The binder, an antibody Fv, covered a surface formed by two short helical segments and their neighbouring loops on the bacterial protein annotated as NAD(P)H-quinone oxidoreductase subunit I, chloroplastic. Valine, proline and alanine side chains lay there among charged and polar groups.

Target: MGAAFPMQAANCKQPPGIIVPVVNLKRCEGKADCVPVCPENVFEVRRIDDADFQALGFMNRLKLRVHGMQVAYTPNADACRACGLCVKACPEHAITLTRR

Starting design: VH: QVQLVQSGAEVKKPGSSVKVSCKASGGSLKHSLVSWVRQAPGQGLEYLGWILPSSDITKYNEKFKGRVTITADKSTSTAYMELSSLRSEDTAVYYCARPTGEPGPYNPLGYWGQGTMVTVSS VL: DVVMTQSPLSLPVTLGQPASISCRSSQSFGGSYLLNLLYWFQQRPGQSPRRLIYKASNRDSGVPDRFSGSGSGTDFTLKISRVEAEDVGVYYCMQYLRGPGTFGQGTKLEIK

This is the structural model for those sequences.
Amino acid sequence: MGAAFPMQAANCKQPPGIIVPVVNLKRCEGKADCVPVCPENVFEVRRIDDADFQALGFMNRLKLRVHGMQVAYTPNADACRACGLCVKACPEHAITLTRR
Amino acid sequence: QVQLVQSGAEVKKPGSSVKVSCKASGGSLKHSLVSWVRQAPGQGLEYLGWILPSSDITKYNEKFKGRVTITADKSTSTAYMELSSLRSEDTAVYYCARPTGEPGPYNPLGYWGQGTMVTVSS
Amino acid sequence: DVVMTQSPLSLPVTLGQPASISCRSSQSFGGSYLLNLLYWFQQRPGQSPRRLIYKASNRDSGVPDRFSGSGSGTDFTLKISRVEAEDVGVYYCMQYLRGPGTFGQGTKLEIK
């Protein structure tokens, strides 16, 4: 969904809220490396919402139970300036930057 | 219980470099944002920077502009802070610290090392 | 960048009396969603700092309930309802936006 953001956007020069992170809940394991690295505090790691959990396939639900049901959400996406640190930080490669 | 043990005190001449180590026991540093903070004698706390060892992402206080380097060795659960071009005003106790909680918490500076005194004098 | 200003810088208090320390940030972190990334630390004489309060108002484990934090936006307060002798030390606030974080100057609490 959406074009991949160019790699040269590692510094935070973009206007806020135009290019934002999207978390792939099938890949996210709740390790939260994205949280401390984000200069704009975009992310919150918390228990997956029931609706999102039920939307996952059986194997992904099982995986999340093993990892404590924690995933990253982006409640402050409006502040994102597209620096790319969250993409670099995520060990599960669960985060992409997407124009919204 | 996580413990952070730092290397011993150092006396350095101006213009040289110092490298302080911070070893974790009782927990891994891999997904922990390891921070370095210093305190000159009689002065307040000053944040130097941090590293996320899993990805080697670092962030530094601009005041130190290129003089500070923070690294980590995940296999030994040890973080390092190197400060170059030392000046007398770099005389301080240097602390490492890491967040508290389970994977995911972003509450920095929950566990602190014992501190390493670095004295810069001629 | 963000500047954290503490008030007062020196705080003599009679044992058993309340104490209040103010911390002001040069930048607001936005609306209610933007978690108050404000932290309080205590440093007793000769010791490493110890975190007391995380996210403006949450006490760390083992911190007595006489300590409380409050505030949002740019204005934050640490209160001690009844000062005890063990509370002597220097108190720092720290904000954690656009890391690395920034400490206030410190408030030295003394028993008078």
């Amino acid at each position: 969904m959406g074009a991949a953001f160019p790699m040269q956007a590692a510094n935070c020069k973009q206007p806020p809220g135009i290019i934002v992170p999207v978390v792939n809940l099938k890949r996210c394991e709740g390790k939260a490396d994205c949280v401390p690295v984000c200069p704009e505090n975009v992310f919150e790691v918390r228990r997956i919402d029931d609706a999102d959990f039920q939307a996952l396939g059986f194997m992904n639900r099982l995986k999340l139970r093993v990892h404590g049901m924690q995933v990253a959400y982006t409640p402050n996406a409006d502040a994102c300036r597209a620096c790319g640190l969250c993409v670099k930080a995520c060990p599960e490669h669960a985060i992409t930057l997407t124009r919204r | 219980q996580v413990q952070l043990v730092q290397s011993g005190a150092e006396v350095k001449k101006p213009g040289s470099s110092v490298k302080v180590s911070c070893k974790a026991s009782g927990g891994s540093l891999k997904h922990s944002l390891v921070s370095w903070v210093r305190q000159a004698p009689g002065q307040g706390l000053e944040y130097l920077g941090w590293i996320l060892p899993s990805s080697d992402i670092t962030k530094y206080n601009e005041k130190f502009k290129g003089r500070v380097t923070i690294t980590a060795d995940k296999s030994t659960s040890t973080a390092y802070m190197e400060l170059s071009s030392l000046r007398s005003e770099d005389t301080a106790v240097y602390y490492c610290a890491r967040p508290t909680g389970e994977p995911g918490p972003y509450n920095p500076l929950g566990y602190w090392g014992q501190g390493t005194m670095v004295t810069v004098s001629s | 960048d963000v500047v954290m200003t503490q008030s007062p810088l020196s705080l003599p208090v009679t044992l058993g009396q309340p104490a209040s320390i103010s911390c002001r940030s040069s930048q607001s972190f936005g609306g209610s969603y933007l978690l108050n990334l404000l932290y309080w630390f205590q440093q007793r004489p000769g010791q490493s700092p110890r975190r007391l309060i995380y996210k403006a108002s949450n006490r760390d484990s083992g911190v007595p309930d006489r300590f409380s934090g409050s505030g949002s936006g740019t204005d934050f307060t640490l209160k001690i309802s009844r000062v005890e002798a063990e509370d002597v030390g220097v108190y720092y606030c720290m904000q954690y936006l656009r890391g690395p974080g920034t400490f206030g100057q410190g408030t030295k609490l003394e028993i008078k």

Heavy- and light-chain residues carry the prefixes H: and L:, target residues have no prefix, and numbering is sequential along each chain. All structures, and all gains, losses and neutral effects, were estimated by computation rather than measured. Each mutant was built on and compared with the running best, initially the starting design.

## Mutant 1

H:I57T + L:Y33N + L:L37I altered both chains. H:I57 had rested against V37, K88 and A89. L:Y33 had hydrogen-bonded to the N41 backbone and touched P75 and N76, while L:L37 had met N41. Predicted affinity fell sharply, and no reliable binding arrangement emerged. Lost nonpolar packing was a plausible cause, although no single replacement could be blamed.

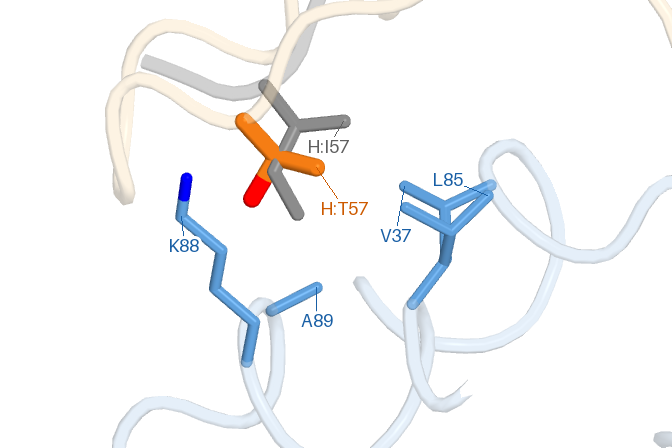
H:I57T beside V37, L85, K88 and A89, with the old side chain gray, the new one orange and target residues blue. Throughout, dashed lines are the polar contacts of just the one model drawn; the text goes by what most predictions agree on, which may be fewer bonds.

## Mutant 2

H:S54V replaced a serine that had hydrogen-bonded to D33. It was predicted to be very harmful, and the complex could not be modelled with confidence. A branched, nonpolar side chain probably fitted poorly beside the carboxylate, where a small hydroxyl group had sat.

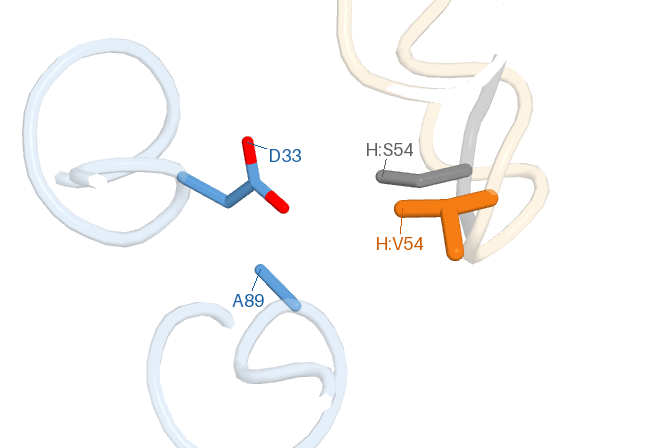
H:S54V with target residues D33 and A89.

## Mutant 3

In H:H31Y + H:E102Y + L:F29L, only the histidine had made steady contacts, hydrogen-bonding to D33 and touching P91. The predicted effect was neutral. In a shifted pose, H:Y31 lost those contacts, whereas H:Y102 lay against G30 and K31 and hydrogen-bonded to target H67. Gains and losses may have cancelled, and the mutant was not retained.

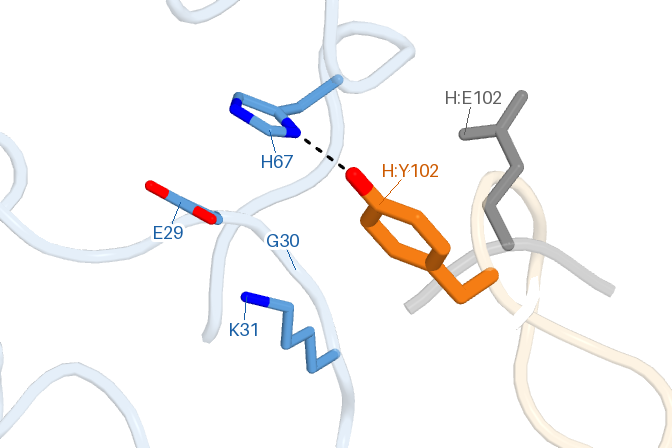
H:E102Y near target E29, G30, K31 and H67, with the old binder superposed on the new pose.

## Mutant 4

H:G104S added a side chain where glycine had grazed A32. Predicted affinity rose, and this became the running best. The serine made no steady target contact and L:L34 lost its contact with N76, so the contacts did not explain the gain.

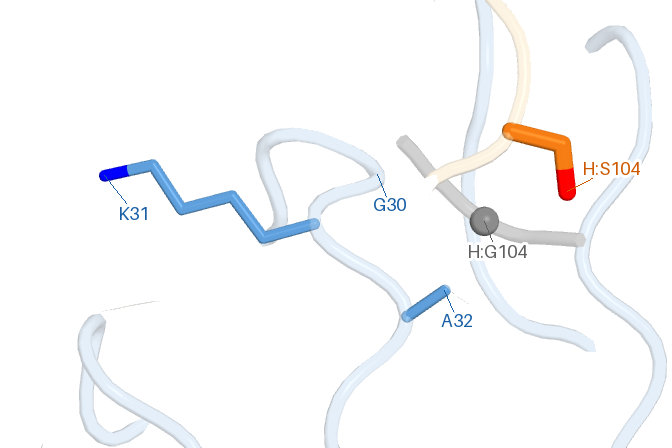
H:G104S with target residues G30, K31 and A32.

## Mutant 5

H:W50S + H:S54I + H:Y106F changed the tryptophan lying on V37, the serine bonded to D33 and the tyrosine against A32 and V35. The predicted effect was strongly negative, with no dependable pose. A branched residue at H:54 may have sufficed, as in mutant 2, though removal of the large indole ring could also have contributed.

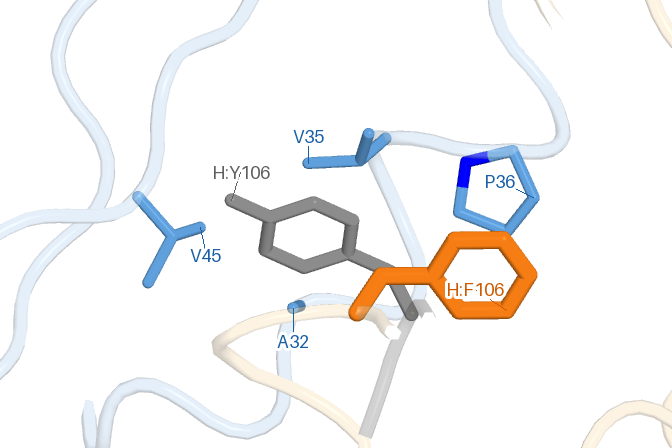
H:Y106F near A32, V35, P36 and V45, with the mutant superposed on the earlier pose.

## Mutant 6

H:G101D + H:P105G + L:Y96S involved little existing contact: only the proline had brushed the target, at K31 and A32. The combination was predicted to be helpful and was carried forward. H:G105 lightly touched A32 and V45, L:S96 grazed N41, and H:D101 had no steady partner. The H:S54 bond to D33 and the H:Y106 contact with A32 disappeared. Exchanging rigid proline for flexible glycine may have let the heavy chain's third binding loop settle differently, but that replacement was not tested alone.

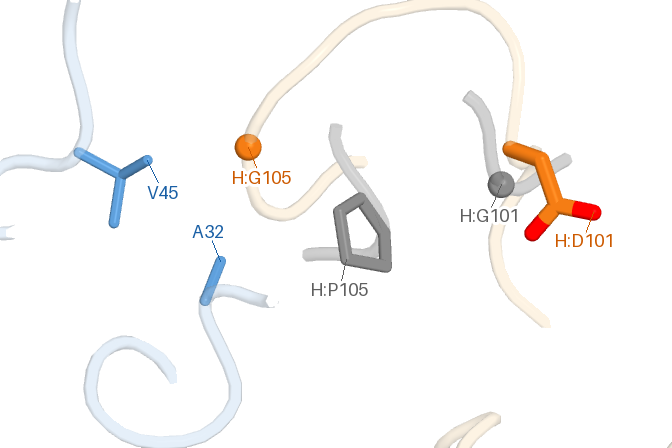
H:P105G and H:G101D with A32 and V45, the old binder superposed on the new pose.

## Mutant 7

H:Y106P + L:Y33M replaced two tyrosines. H:Y106 had covered V35 and P36, while L:Y33 had bonded to the N41 backbone and rested on E44 and P75. Predicted affinity fell. H:P106 still packed against A32 and V35, but L:M33 only brushed N76. Reduced light-chain contact or a loop stiffened by proline could have been responsible.

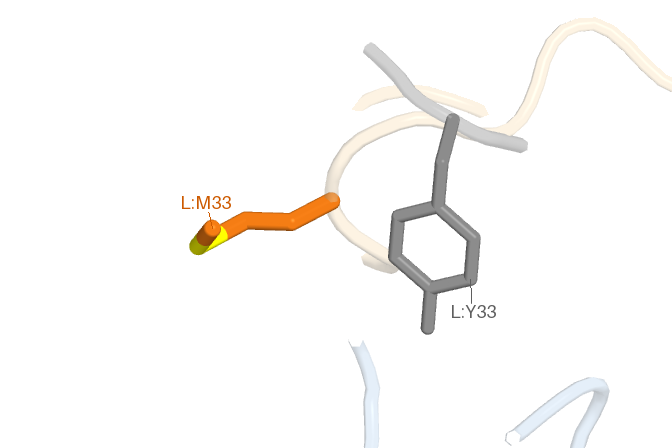
L:Y33M, with the old binder superposed on the new pose and no target residue near enough to draw.

## Mutant 8

H:I57V + H:Y106F + L:S96N shortened the isoleucine set against V37, L85, K88 and A89, removed the hydroxyl from the tyrosine on V35 and P36, and enlarged the serine grazing N41. The set was predicted to be very harmful. The pose shifted, and although H:F106 kept the tyrosine's partners, H:V57 no longer reached L85, L:N96 had no steady contact and H:W50 left P36. Looser packing across the helices was one possible explanation.

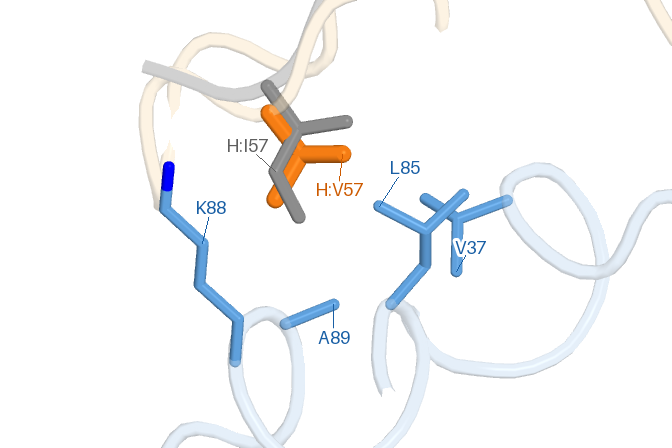
H:I57V with target residues V37, L85, K88 and A89.

## Mutant 9

H:Y106N + L:L37I replaced the ring on V35 and P36 and a leucine in light contact with V35 and N41. The predicted effect was negative. H:N106 merely skimmed A32 and P36, and L:I37 skimmed N41. Hydrogen bonds to D33 returned elsewhere, but apparently did not compensate for poorer coverage of this nonpolar patch.

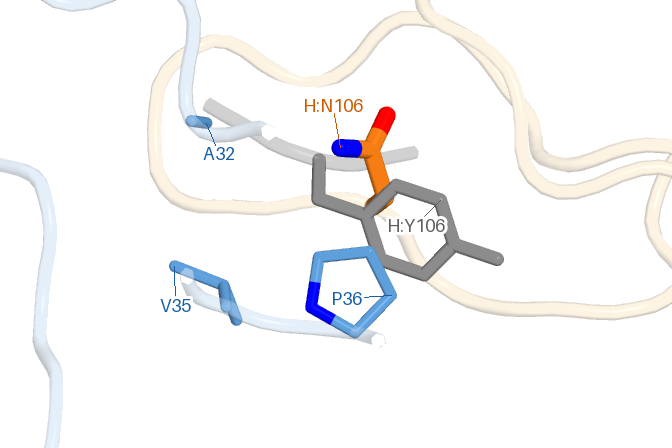
H:Y106N with target residues A32, V35 and P36.

## Mutant 10

H:I57A + L:R98F trimmed the isoleucine spanning both helices and removed an arginine hydrogen-bonded to the P39 backbone. Predicted affinity fell steeply. The binder adopted a different pose, with H:A57 grazing G30, K31 and A32, and L:F98 against K88. One or both original side chains probably helped to set its orientation.

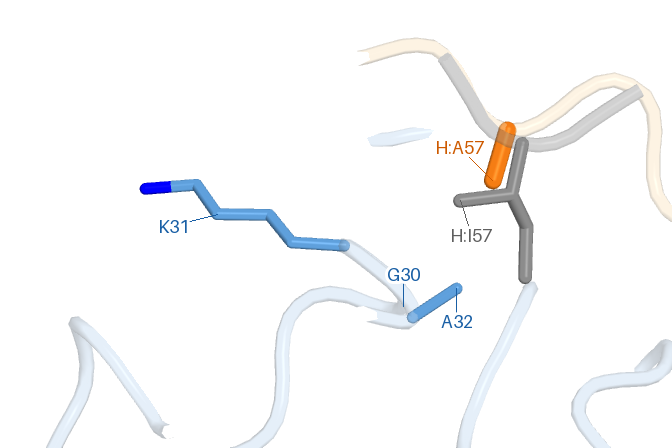
H:I57A near G30, K31 and A32, with the old binder superposed on the new pose.

## Mutant 11

H:W50L + H:Y106Q + L:Y33G removed aromatic rings that had contacted, respectively, P36 and V37; V35 and P36; and N41, E44 and P75. The predicted effect was strongly negative. The pose shifted, and neither H:L50 nor L:G33 held a steady contact. H:Q106 touched V35 and hydrogen-bonded to the V45 backbone, which seemingly could not offset the lost aromatic packing.

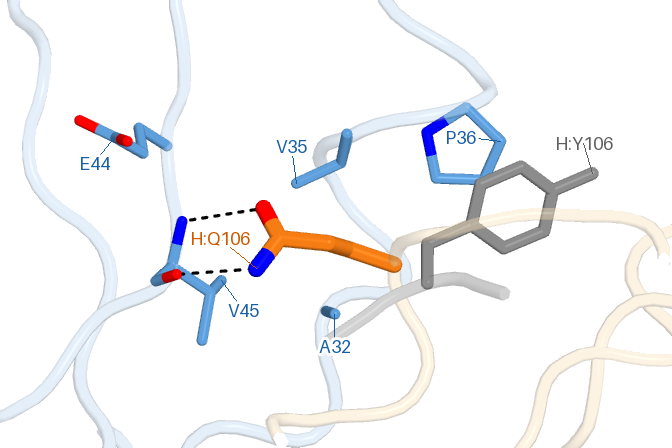
H:Y106Q with target residues A32, V35, P36, E44 and V45.

## Mutant 12

H:L52V + L:Y33H changed the leucine against D33 and A89 and the tyrosine bonded to the N41 backbone. The pair was predicted to be harmless, though it did not displace the running best. H:V52 retained D33, while L:H33 had no steady partner. A shift brought H:K30 to G30 and L:L34 to E44, suggesting that other contacts could substitute for those of the tyrosine.

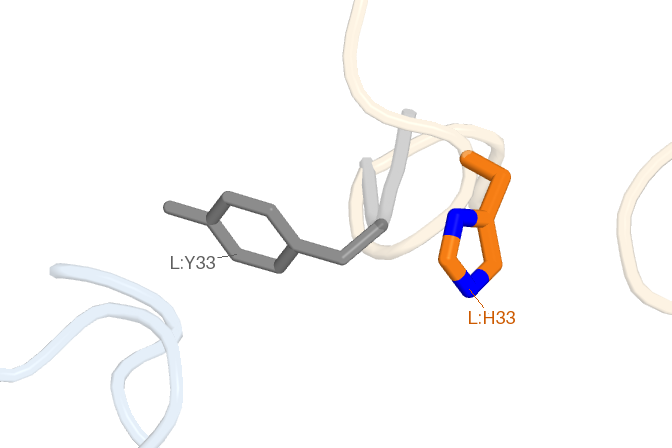
L:Y33H, with the old binder superposed on the new pose and no target residue within drawing range.

## Mutant 13

Before H:S55D + H:G105R + L:L34V, the serine had rested on K88, the glycine had brushed A32 and V45, and the leucine had met N41. Predicted affinity fell markedly, and no trustworthy pose was obtained. Arginine may have crowded the loop, but the cause remained unresolved.

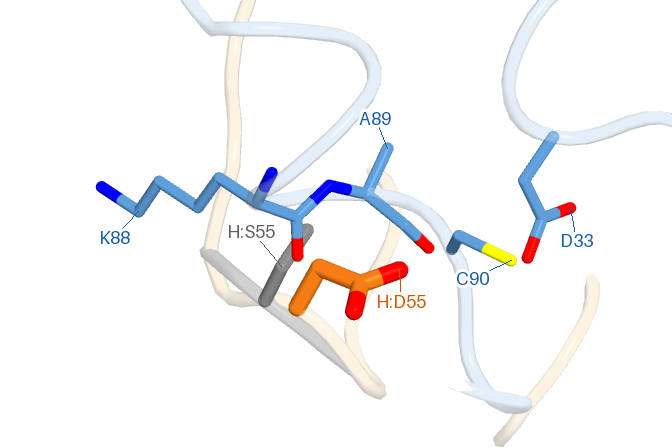
H:S55D near D33, K88, A89 and C90, with the mutant superposed on the earlier pose.

## Mutant 14

H:I57E introduced a charge where isoleucine had contacted V37, L85, K88 and A89. It was predicted to be very harmful, leaving the binder without a reliable placement. Despite the nearby lysine, this site probably favored hydrocarbon packing, since burying a carboxylate requires costly removal of water.

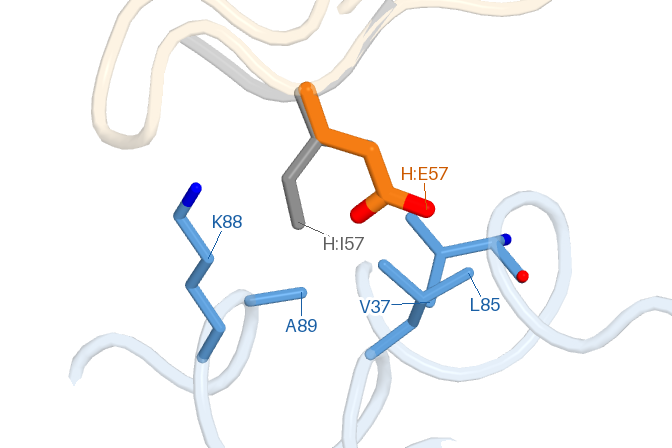
H:I57E near V37, L85, K88 and A89, with the mutant superposed on the earlier pose.

## Mutant 15

H:S104T + H:Y106I replaced a serine that by then lay against Q70 and the tyrosine on V35 and P36. Predicted affinity was essentially unchanged, and the running best stood. H:T104 only grazed Q70, while H:I106 packed against A32 and D33. An aromatic ring therefore appeared dispensable at H:106.

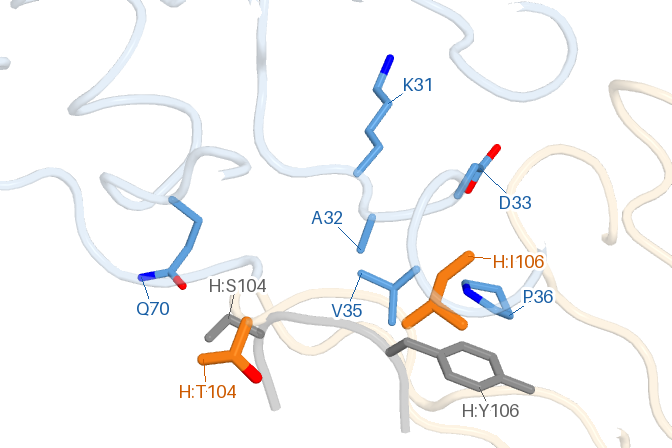
H:Y106I and H:S104T with target residues K31, A32, D33, V35, P36 and Q70.

## Mutant 16

H:L33D + L:Y33I exchanged the leucine on P36 and the tyrosine contacting N41, E44 and P75. The pair was predicted to be harmful. In a shifted pose, H:D33 scarcely reached P36 and L:I33 made no steady contact. Aspartate was probably a poor partner for the nonpolar proline ring, although the two effects could not be separated.

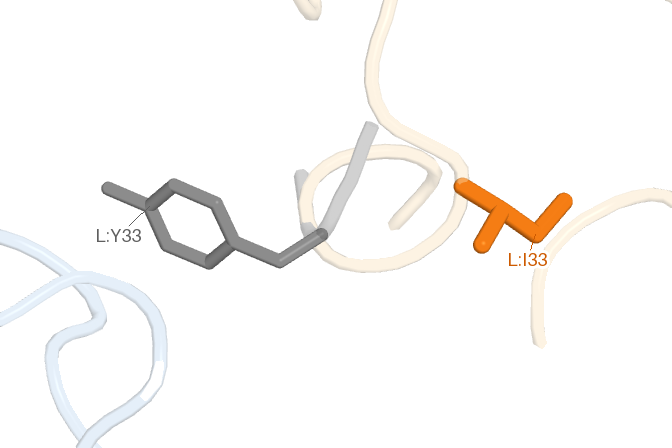
L:Y33I, with the old binder superposed on the new pose and no target residue close enough to show.

## Mutant 17

H:S104G + H:Y106L changed the serine on Q70 and the tyrosine on V35 and P36. The predicted effect was positive, and both replacements were kept. H:L106 packed against A32, D33 and P36, and H:G104 skimmed G30, A32, V45 and Q70. H:S54 regained its bond to D33, while some heavy-chain contacts with L85, K88 and A89 were lost. Leucine on a more flexible loop may have fitted this surface better, but neither replacement was isolated in this background.

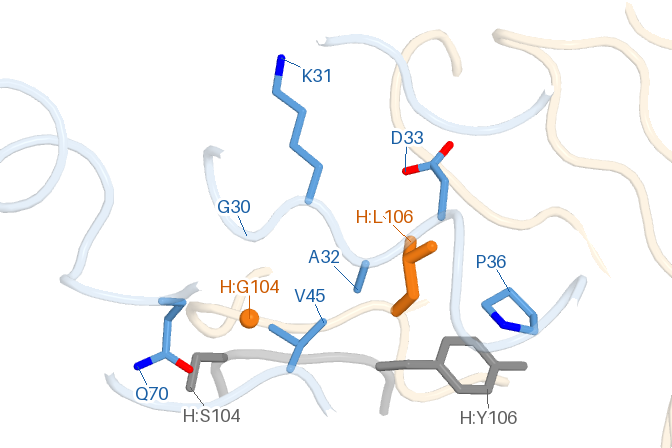
H:Y106L and H:S104G with target residues G30, K31, A32, D33, P36, V45 and Q70.

## Overall best and target preferences

Mutant 17 was the overall best, with predicted binding far better than that of the start and a confidently modelled interface. It differed from the start by H:G101D + H:P105G + H:Y106L + L:Y96S, as H:104 had returned to glycine.

Final design: VH: QVQLVQSGAEVKKPGSSVKVSCKASGGSLKHSLVSWVRQAPGQGLEYLGWILPSSDITKYNEKFKGRVTITADKSTSTAYMELSSLRSEDTAVYYCARPTDEPGGLNPLGYWGQGTMVTVSS VL: DVVMTQSPLSLPVTLGQPASISCRSSQSFGGSYLLNLLYWFQQRPGQSPRRLIYKASNRDSGVPDRFSGSGSGTDFTLKISRVEAEDVGVYYCMQSLRGPGTFGQGTKLEIK

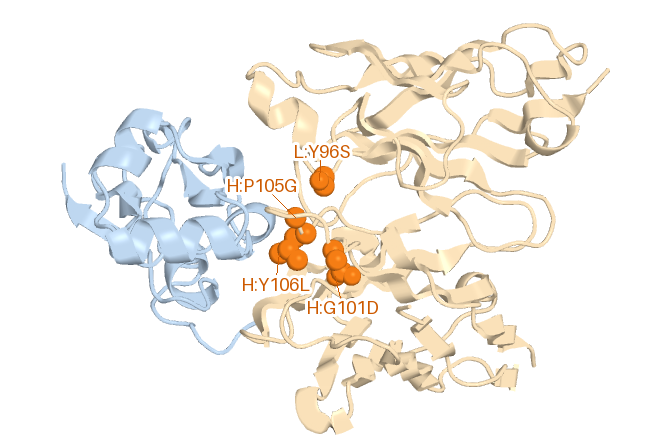
The whole final complex, with the target pale blue, the binder pale orange and side chains differing from the start as orange spheres.

The predictions favored a nonpolar heavy-chain core over the target's helices: H:L33 on P36, H:W50 on P36 and V37, and H:I57 on V37, K88 and A89. Every mutant that replaced H:I57 fared much worse, although only glutamate was tested alone. At H:106, a sizeable hydrophobic side chain appeared suitable, with leucine faring best when preceded by glycines at H:104 and H:105.

Around this core, the predictions favored polar partners for D33, supplied by H:H31 and H:S54. Small size may have mattered as much as bonding at H:54, because mutant 6 improved without that hydrogen bond. The light chain engaged N41 through L:Y33, L:L34 and the backbone of L:L97, with histidine tolerated at L:33 in one combination.

The clearest features to avoid were a negative charge at H:57 and a branched nonpolar residue at H:54. Less certainly, since the evidence came from combined replacements, the predictions also disfavored smaller side chains at H:50 or H:57, aspartate at H:33, and polar amides at H:106.